Mutational analysis of a nanobody designed against a Gemmobacter HPt domain

The starting design was a nanobody (VHH) modelled against an HPt domain-containing protein from Gemmobacter, with its three complementarity-determining regions (CDRs) lying across the target's N-terminal segment and helices. All structures and outcomes described here were computed, and none was tested by experiment. Residues are numbered sequentially along each chain, without an antibody numbering scheme.

Target sequence: MQFNTLPPEALAPIRDRFLVALRDRESRVQHAVATASTGEPAVLLDDIHKIRGVAPMLGMARLGALAADAEDRLEAWLNASFAPPRMPDDLQSCLRALHHAMREALD

Starting nanobody sequence: EVQLVESGGGLVQAGGSLRLFCAASGFTVSRSNPAWLRQAPGKRREWVALITTDGETRYADSVKDRFTISRDNAKNTVSLQMNSLKPEDTAIYFCARVESLSRLLWGQGTQVTVSS

Structure prediction before any mutation:
Amino acid sequence: MQFNTLPPEALAPIRDRFLVALRDRESRVQHAVATASTGEPAVLLDDIHKIRGVAPMLGMARLGALAADAEDRLEAWLNASFAPPRMPDDLQSCLRALHHAMREALD
Amino acid sequence: EVQLVESGGGLVQAGGSLRLFCAASGFTVSRSNPAWLRQAPGKRREWVALITTDGETRYADSVKDRFTISRDNAKNTVSLQMNSLKPEDTAIYFCARVESLSRLLWGQGTQVTVSS
Repeated sequence: MQFNTLPPEALAPIRDRFLVALRDRESRVQHAVATASTGEPAVLLDDIHKIRGVAPMLGMARLGALAADAEDRLEAWLNASFAPPRMPDDLQSCLRALHHAMREALD
Repeated sequence: EVQLVESGGGLVQAGGSLRLFCAASGFTVSRSNPAWLRQAPGKRREWVALITTDGETRYADSVKDRFTISRDNAKNTVSLQMNSLKPEDTAIYFCARVESLSRLLWGQGTQVTVSS
């Protein structure tokens, strides 16, 4: 009996929609990793932002944490005055870890 | 440091409307999954509405089509528009944030009383 938690019937539809969206987002993150570029930066940031926000409530704490790290690093790079055209190595590693966790959640 | 402060409660006649507000501090509403709960006298606290970071809204069956949850990310607030109010909607309403593993953090609450 849960007095201070959301009921499963509220969570199940959220989880289902999250996973549907995650498949589309996985493709964009995969592309960013493969090319070391953002494509459309606002779209990639929005994808990562939404993973960061929803994954923890669904019990996907590691996925949420990796999304948080990726969002912070991506924002820092894109907002830097002298951002190089090539994605920094540490951001690439962070996105690769995020991508791996996304694929695990989709299995 | 995380705080949720509800406002907008009061006395309203059945069939009327009321809008509740929740001011959040110590966290960013746009990165969270806000919810509304309520507790009627002598009853257990129940979930009412939820809006996710992704913008999906969910409602308890008892309030569906009458209540609307929304957020204002610029003001860092959450709202609950309550229409077609019934006496059974009388309760203390709590603003909440869904944390990891679906646990809830909630505020002090605001009283809503619907008279027949």

In CDR1, S30 and R31 met target H49, while N33 hydrogen-bonded to the backbone of target G53. In CDR2, L50, T52, E56 and R58 surrounded target I14, and D54 formed salt bridges with target R25 and K50. CDR3 made backbone hydrogen bonds to target N4, L6, P56 and M57, and framework W47 covered target L6, P7 and A10. Each variant was built on, and compared with, the best design at that point, termed the current lead. All mutations were in the nanobody.

L104V, in CDR3, was predicted to be harmful. L104 had rested against target N4 and shared a backbone hydrogen bond with it, whereas the variant could not be placed reliably. The shorter, β-branched valine may have supported this pairing of backbones less well.

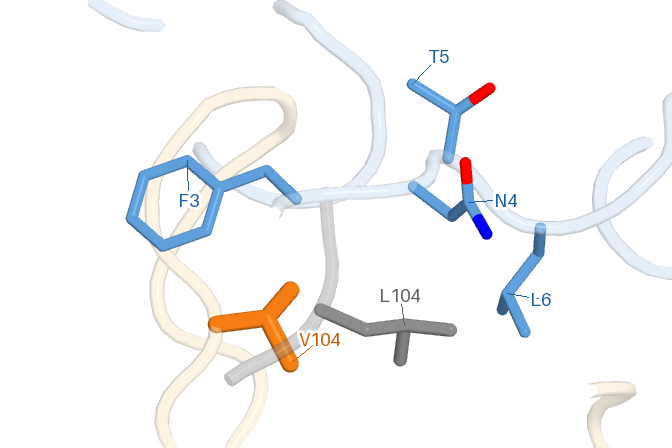
L104V near target F3, N4, T5 and L6, with the old side chain in gray, the new one in orange and target residues in blue. Only one of the repeated predictions is pictured each time, with dashes for its possible hydrogen bonds; the description keeps to bonds found in a majority of the models.

The CDR3 pair S102I/R103V was predicted to be very harmful. S102 had made backbone hydrogen bonds to target L6 and M57 and touched L11, while R103 only grazed target N4 and T5. No dependable binding mode emerged. Isoleucine may have crowded the serine's site, although the two mutations were not separated.

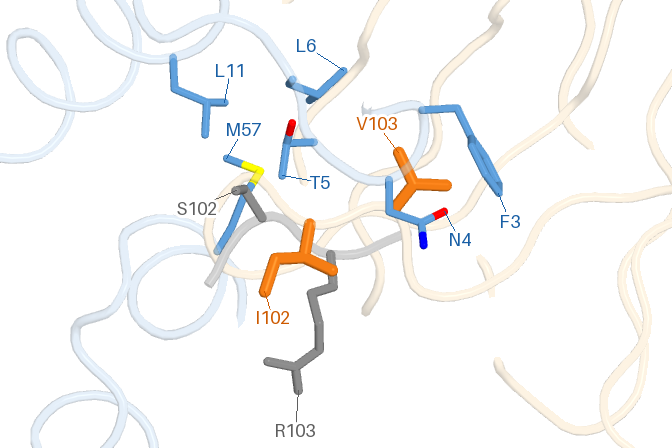
S102I/R103V with target F3, N4, T5, L6, L11 and M57.

E56W/L101P was predicted to be helpful and became the current lead. In CDR2, W56 kept the glutamate's contacts with target I14 and R17 and added P13, offering a broad ring to largely nonpolar surface. In CDR3, L101 had hydrogen-bonded to the backbone of target P56; P101 instead bonded to that of L6 and nestled against M57, L58 and G59. The loop appeared to have changed register, with proline taking over part of the role of S102. Either mutation could explain the gain, which came despite the loss of both D54 salt bridges.

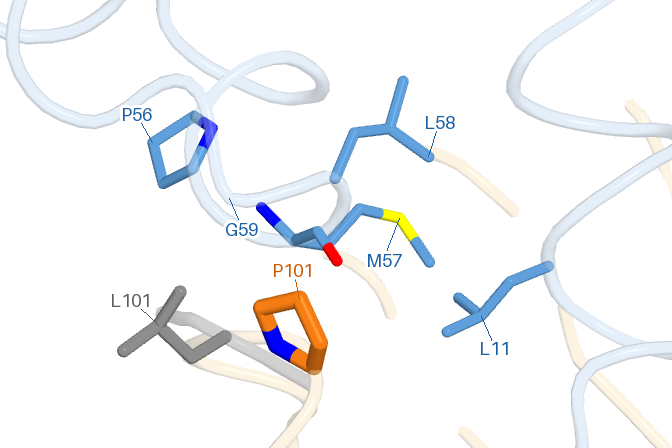
L101P with target L11, P56, M57, L58 and G59.

A strongly harmful effect was predicted for L50E/T52Y in CDR2. Both original residues had touched target I14, and L50 also reached M57. The variant's placement was uncertain, but burying a carboxylate and a large ring at this close, hydrophobic junction would plausibly be costly.

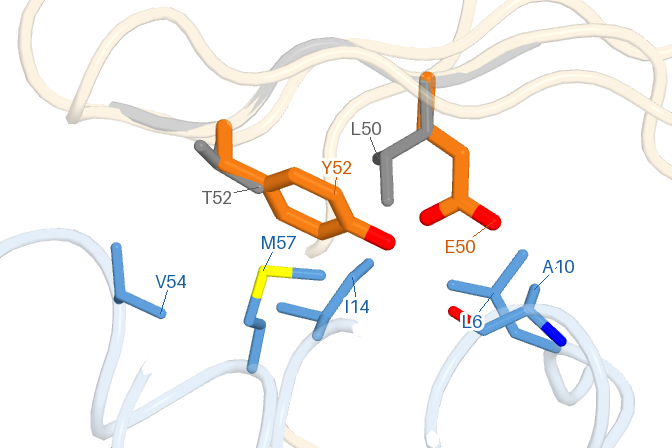
L50E/T52Y laid onto the earlier design's pose, with target L6, A10, I14, V54 and M57.

T52F/S100L was also predicted to be very harmful. T52 had sat against target I14, and S100, in CDR3, at the fringe of target P56 and M57. Both side chains grew, and with no credible complex to inspect, crowding at either site remained a possible cause.

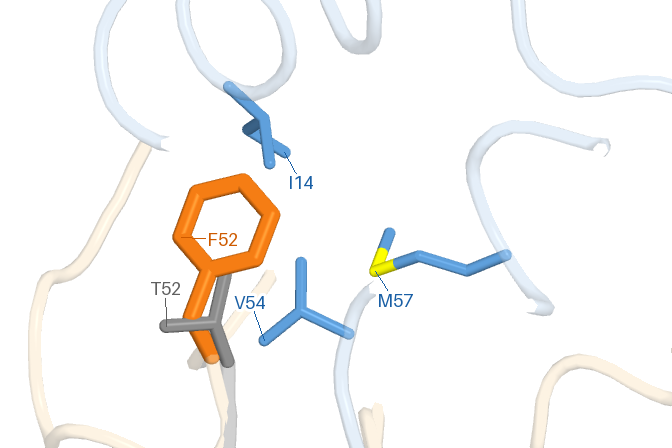
T52F laid onto the earlier design's pose, with target I14, V54 and M57.

For the CDR3 pair V98N/L104Q, the prediction was severely harmful. V98 had contacted target L6 and M57, and L104 had lain along target N4, T5 and L6. The variant found no well-defined position, perhaps because polar amides were poor partners for the leucine and methionine side chains.

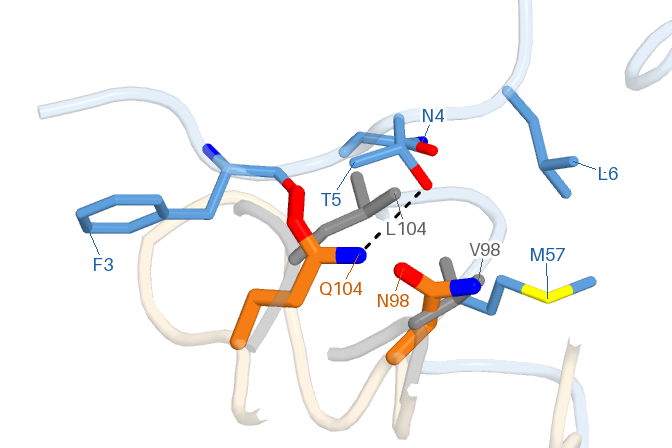
V98N/L104Q with target F3, N4, T5, L6 and M57.

T52Y alone was predicted to be very harmful. Threonine had fitted beside target I14, but tyrosine left the binding mode unresolved. This mutation was therefore sufficient for a large loss, and together with the phenylalanine variant it suggested that the site lacked room for an aromatic ring.

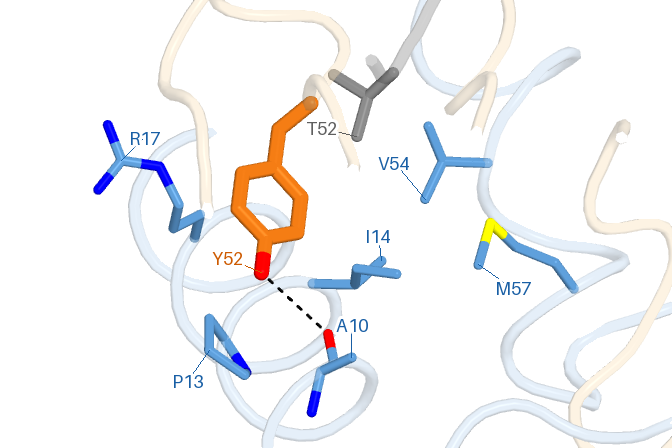
T52Y with target A10, P13, I14, R17, V54 and M57.

N33L/W56Q was predicted to be highly harmful. In CDR1, N33 had hydrogen-bonded to the backbone of target G53 and touched M57, while W56 had covered target P13, I14 and R17. The variant could not be positioned with any certainty. A leucine side chain cannot make that hydrogen bond and glutamine offers less surface than tryptophan, so either loss might have contributed.

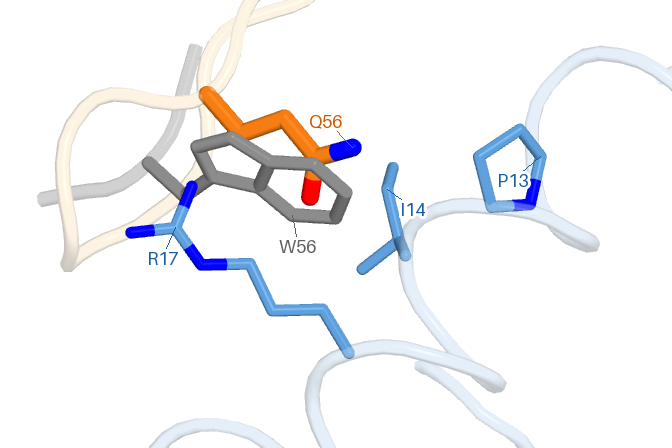
W56Q with target P13, I14 and R17.

S102T was predicted to be harmless, though of no clear benefit. In the current lead, S102 only skimmed target F3, N4 and T5, and threonine made firmer contact with T5. This now peripheral CDR3 position seemed to accept an extra methyl group, and the mutation was not kept.

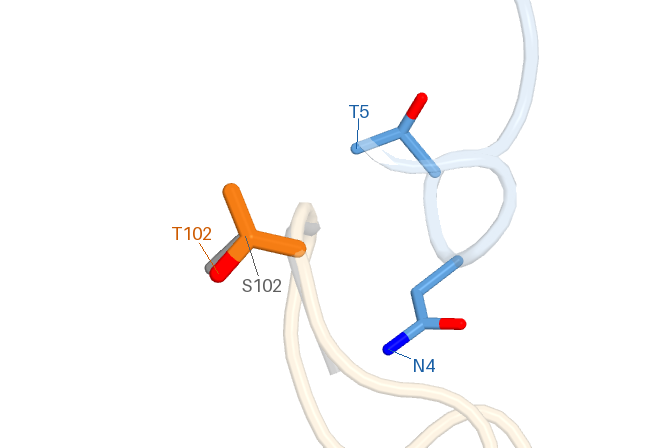
S102T with target N4 and T5.

The single CDR2 mutation R58N was predicted to be helpful and was carried forward. Arginine had leaned on target P13 and I14, whereas asparagine hydrogen-bonded to the backbone of target E9 and A10. Its short amide apparently suited this exposed main chain near the start of a helix. In addition, D54 regained its salt bridge with target R25, and W56 moved from target P13 toward F18 and A21.

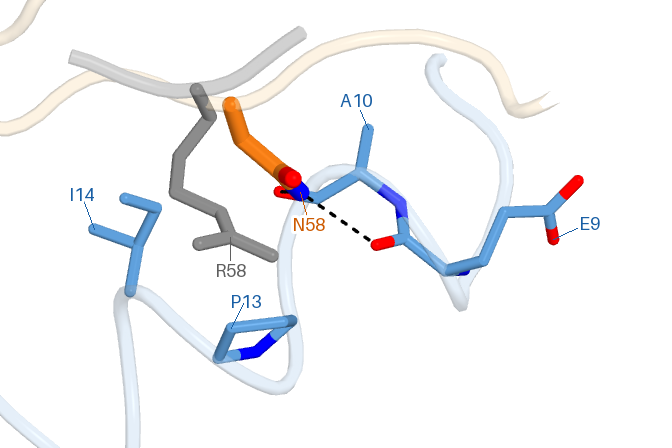
R58N with target E9, A10, P13 and I14.

W56Q/L105V came out as harmless in the prediction, and the current lead stood. Q56 retained target I14 and R17 but not F18 or A21, and V105, in CDR3, gave up the leucine's contact with target M1. The D54 salt bridge disappeared, while T52 gained target M57. Tryptophan thus seemed dispensable in this background, which made N33L the likelier culprit in N33L/W56Q.

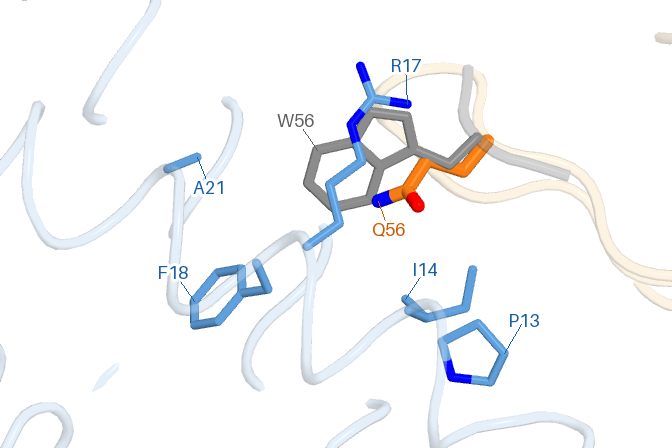
W56Q with target P13, I14, R17, F18 and A21.

D54S/N58I, both in CDR2, was predicted to be harmful. S54 stayed against target K50 but lacked the charge to pair with R25, and I58 exchanged the hydrogen bonding to target E9 and A10 for contact with I14. The new hydrophobic contact apparently did not compensate for the lost polar interactions.

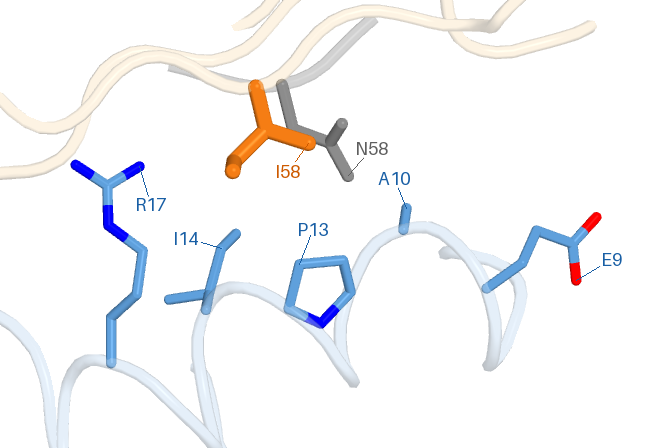
N58I with target E9, A10, P13, I14 and R17.

The predicted effect of T53M/S100G was neutral, and neither mutation was retained. In CDR2, M53 extended the threonine's contact with target G53 to H49 and K50. G100 remained as marginal to target P56 and M57 as serine had been, and W56 lost target A21. A wider footprint did not in itself improve the design.

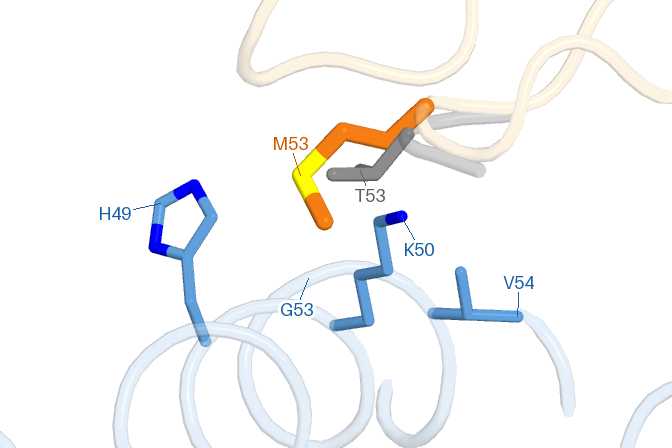
T53M with target H49, K50, G53 and V54.

L50V/N58D was predicted to be harmful. L50 had spanned target A10, I14 and M57, but the shorter valine reached only I14. D58 merely brushed target A10 and P13, probably because aspartate, unlike asparagine, cannot donate a side-chain hydrogen bond to backbone carbonyls. W56 also lost target F18 and A21, and P101 lost target L11.

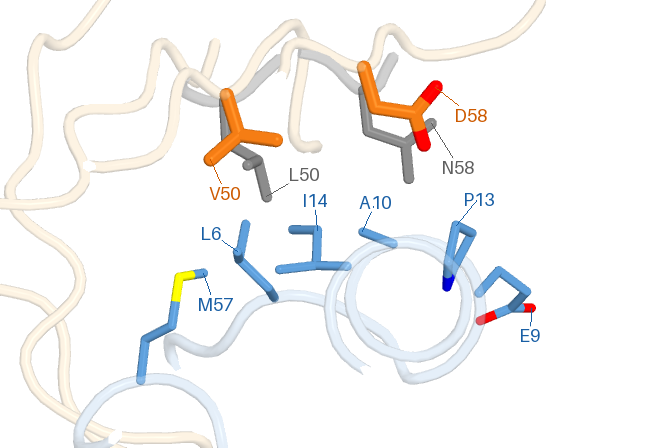
L50V/N58D with target L6, E9, A10, P13, I14 and M57.

N33L/S100Y was predicted to be very harmful. L33 still touched target M57 but made no hydrogen bond to G53, and Y100 pressed against target P56, which serine had scarcely reached. The nanobody shifted, making some new contacts but separating L50 from target M57 and W56 from target F18 and A21. Both N33L variants fared badly, consistent with an anchoring role for asparagine, although the bulky tyrosine may have contributed here.

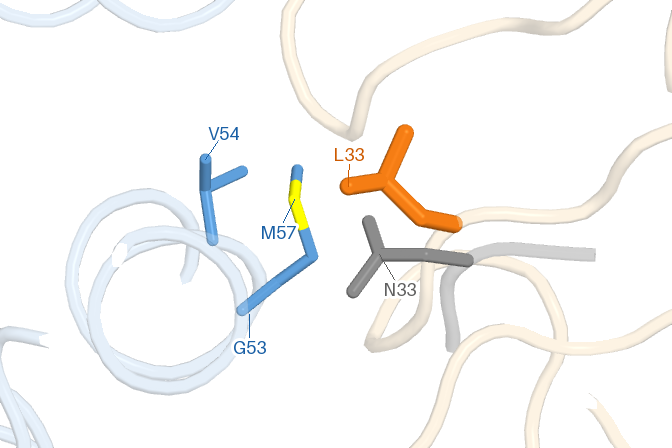
N33L with target G53, V54 and M57.

A harmful outcome was predicted for D54Y/L104E. Y54 lay against target K50 and V54 but forfeited the salt bridge with R25. E104 touched target F3 and hydrogen-bonded to the backbone of T5, replacing the leucine's contacts with N4 and L6. Losing the charge pair, the nonpolar cover of L6, or both may have outweighed these additions.

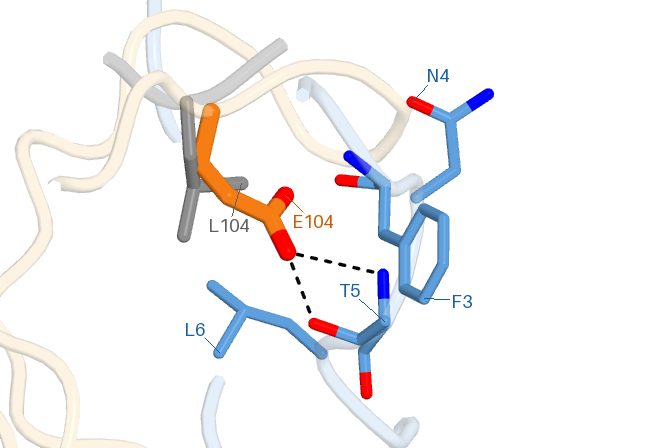
L104E with target F3, N4, T5 and L6.

D54E/N58H was predicted to be helpful and replaced the current lead. E54 preserved the salt bridge with target R25 and the contact with K50, its extra methylene perhaps easing the reach. H58 kept a hydrogen bond to the backbone of target E9 and lay against A10 and P13. T52 gained target M57, while R31 lost target H49 and W56 lost target A21. The benefit could not be assigned to either mutation alone.

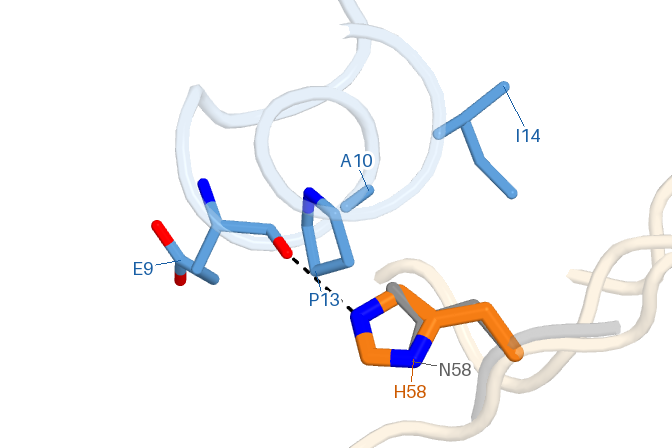
N58H with target E9, A10, P13 and I14.

H58N/S100T was likewise predicted to be helpful and was adopted. The restored asparagine again hydrogen-bonded to the backbone of both target E9 and A10, where histidine had bonded only to E9. T100, like serine, hardly reached target P56 and M57, so its contacts did not explain any part it played.

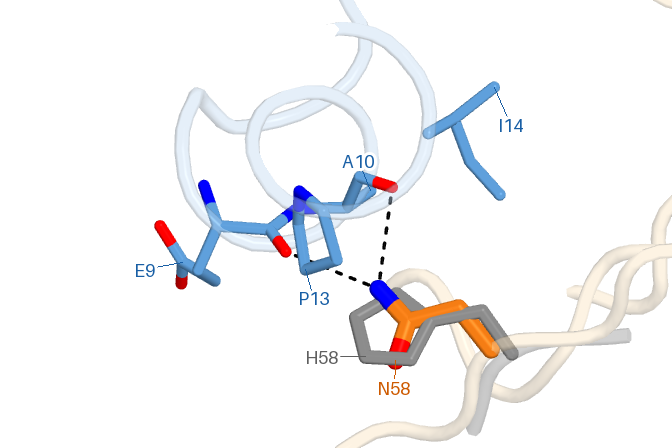
H58N with target E9, A10, P13 and I14.

E54P/N58Q was predicted to be harmful and was discarded. P54 touched target K50 and V54 but could not pair with R25. Q58, one methylene longer than asparagine, settled on target P13 and I14 without the backbone hydrogen bonding, suggesting that the amide's reach mattered. L50, T52 and P101 also lost target A10, M57 and L11, respectively.

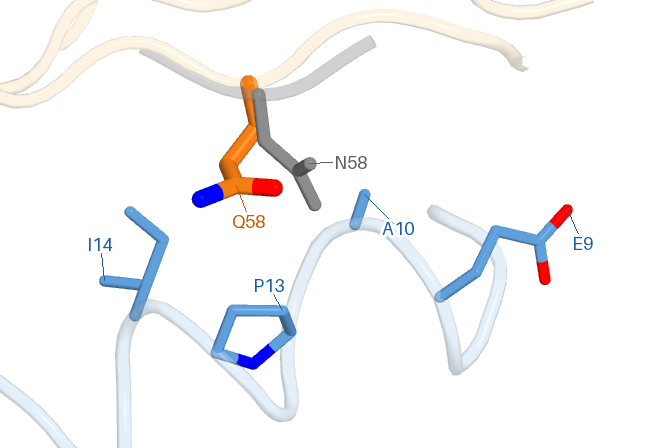
N58Q with target E9, A10, P13 and I14.

The best design overall was therefore the product of the H58N/S100T step and carried D54E/E56W/R58N/S100T/L101P relative to the start. It was predicted to be far better than the starting design, with a confidently modelled interface.

Final nanobody sequence: EVQLVESGGGLVQAGGSLRLFCAASGFTVSRSNPAWLRQAPGKRREWVALITTEGWTNYADSVKDRFTISRDNAKNTVSLQMNSLKPEDTAIYFCARVETPSRLLWGQGTQVTVSS

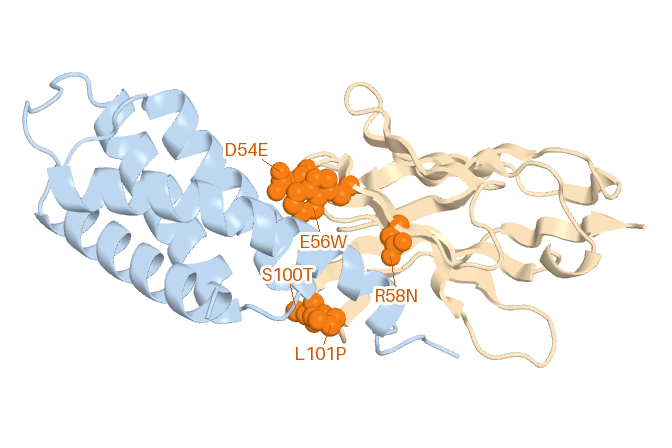
The final complex, with the target in pale blue, the nanobody in pale orange and side chains that differ from the start as orange spheres.

Taken together, the predictions favored a close hydrophobic fit over target L6, A10, I14 and M57, supplied by nanobody W47, L50, V98, P101 and L104, with a small residue such as threonine at position 52. Around this core they favored precise polar partners: N33 for the backbone of target G53, N58 for that of target E9 and A10, and an acidic residue at 54 for target R25. W56 covered target I14, R17 and F18 but appeared replaceable by glutamine, and positions 53, 100 and 102 tolerated modest changes. The predictions argued against aromatic rings at 52 and valine at 104. With less certainty, because these mutations came in pairs, they also disfavored polar residues at 50, 98 or 104, shortening L50, leucine at 33, bulk at 100, loss of the charge at 54, and side chains at 58 that cannot bond to the target backbone.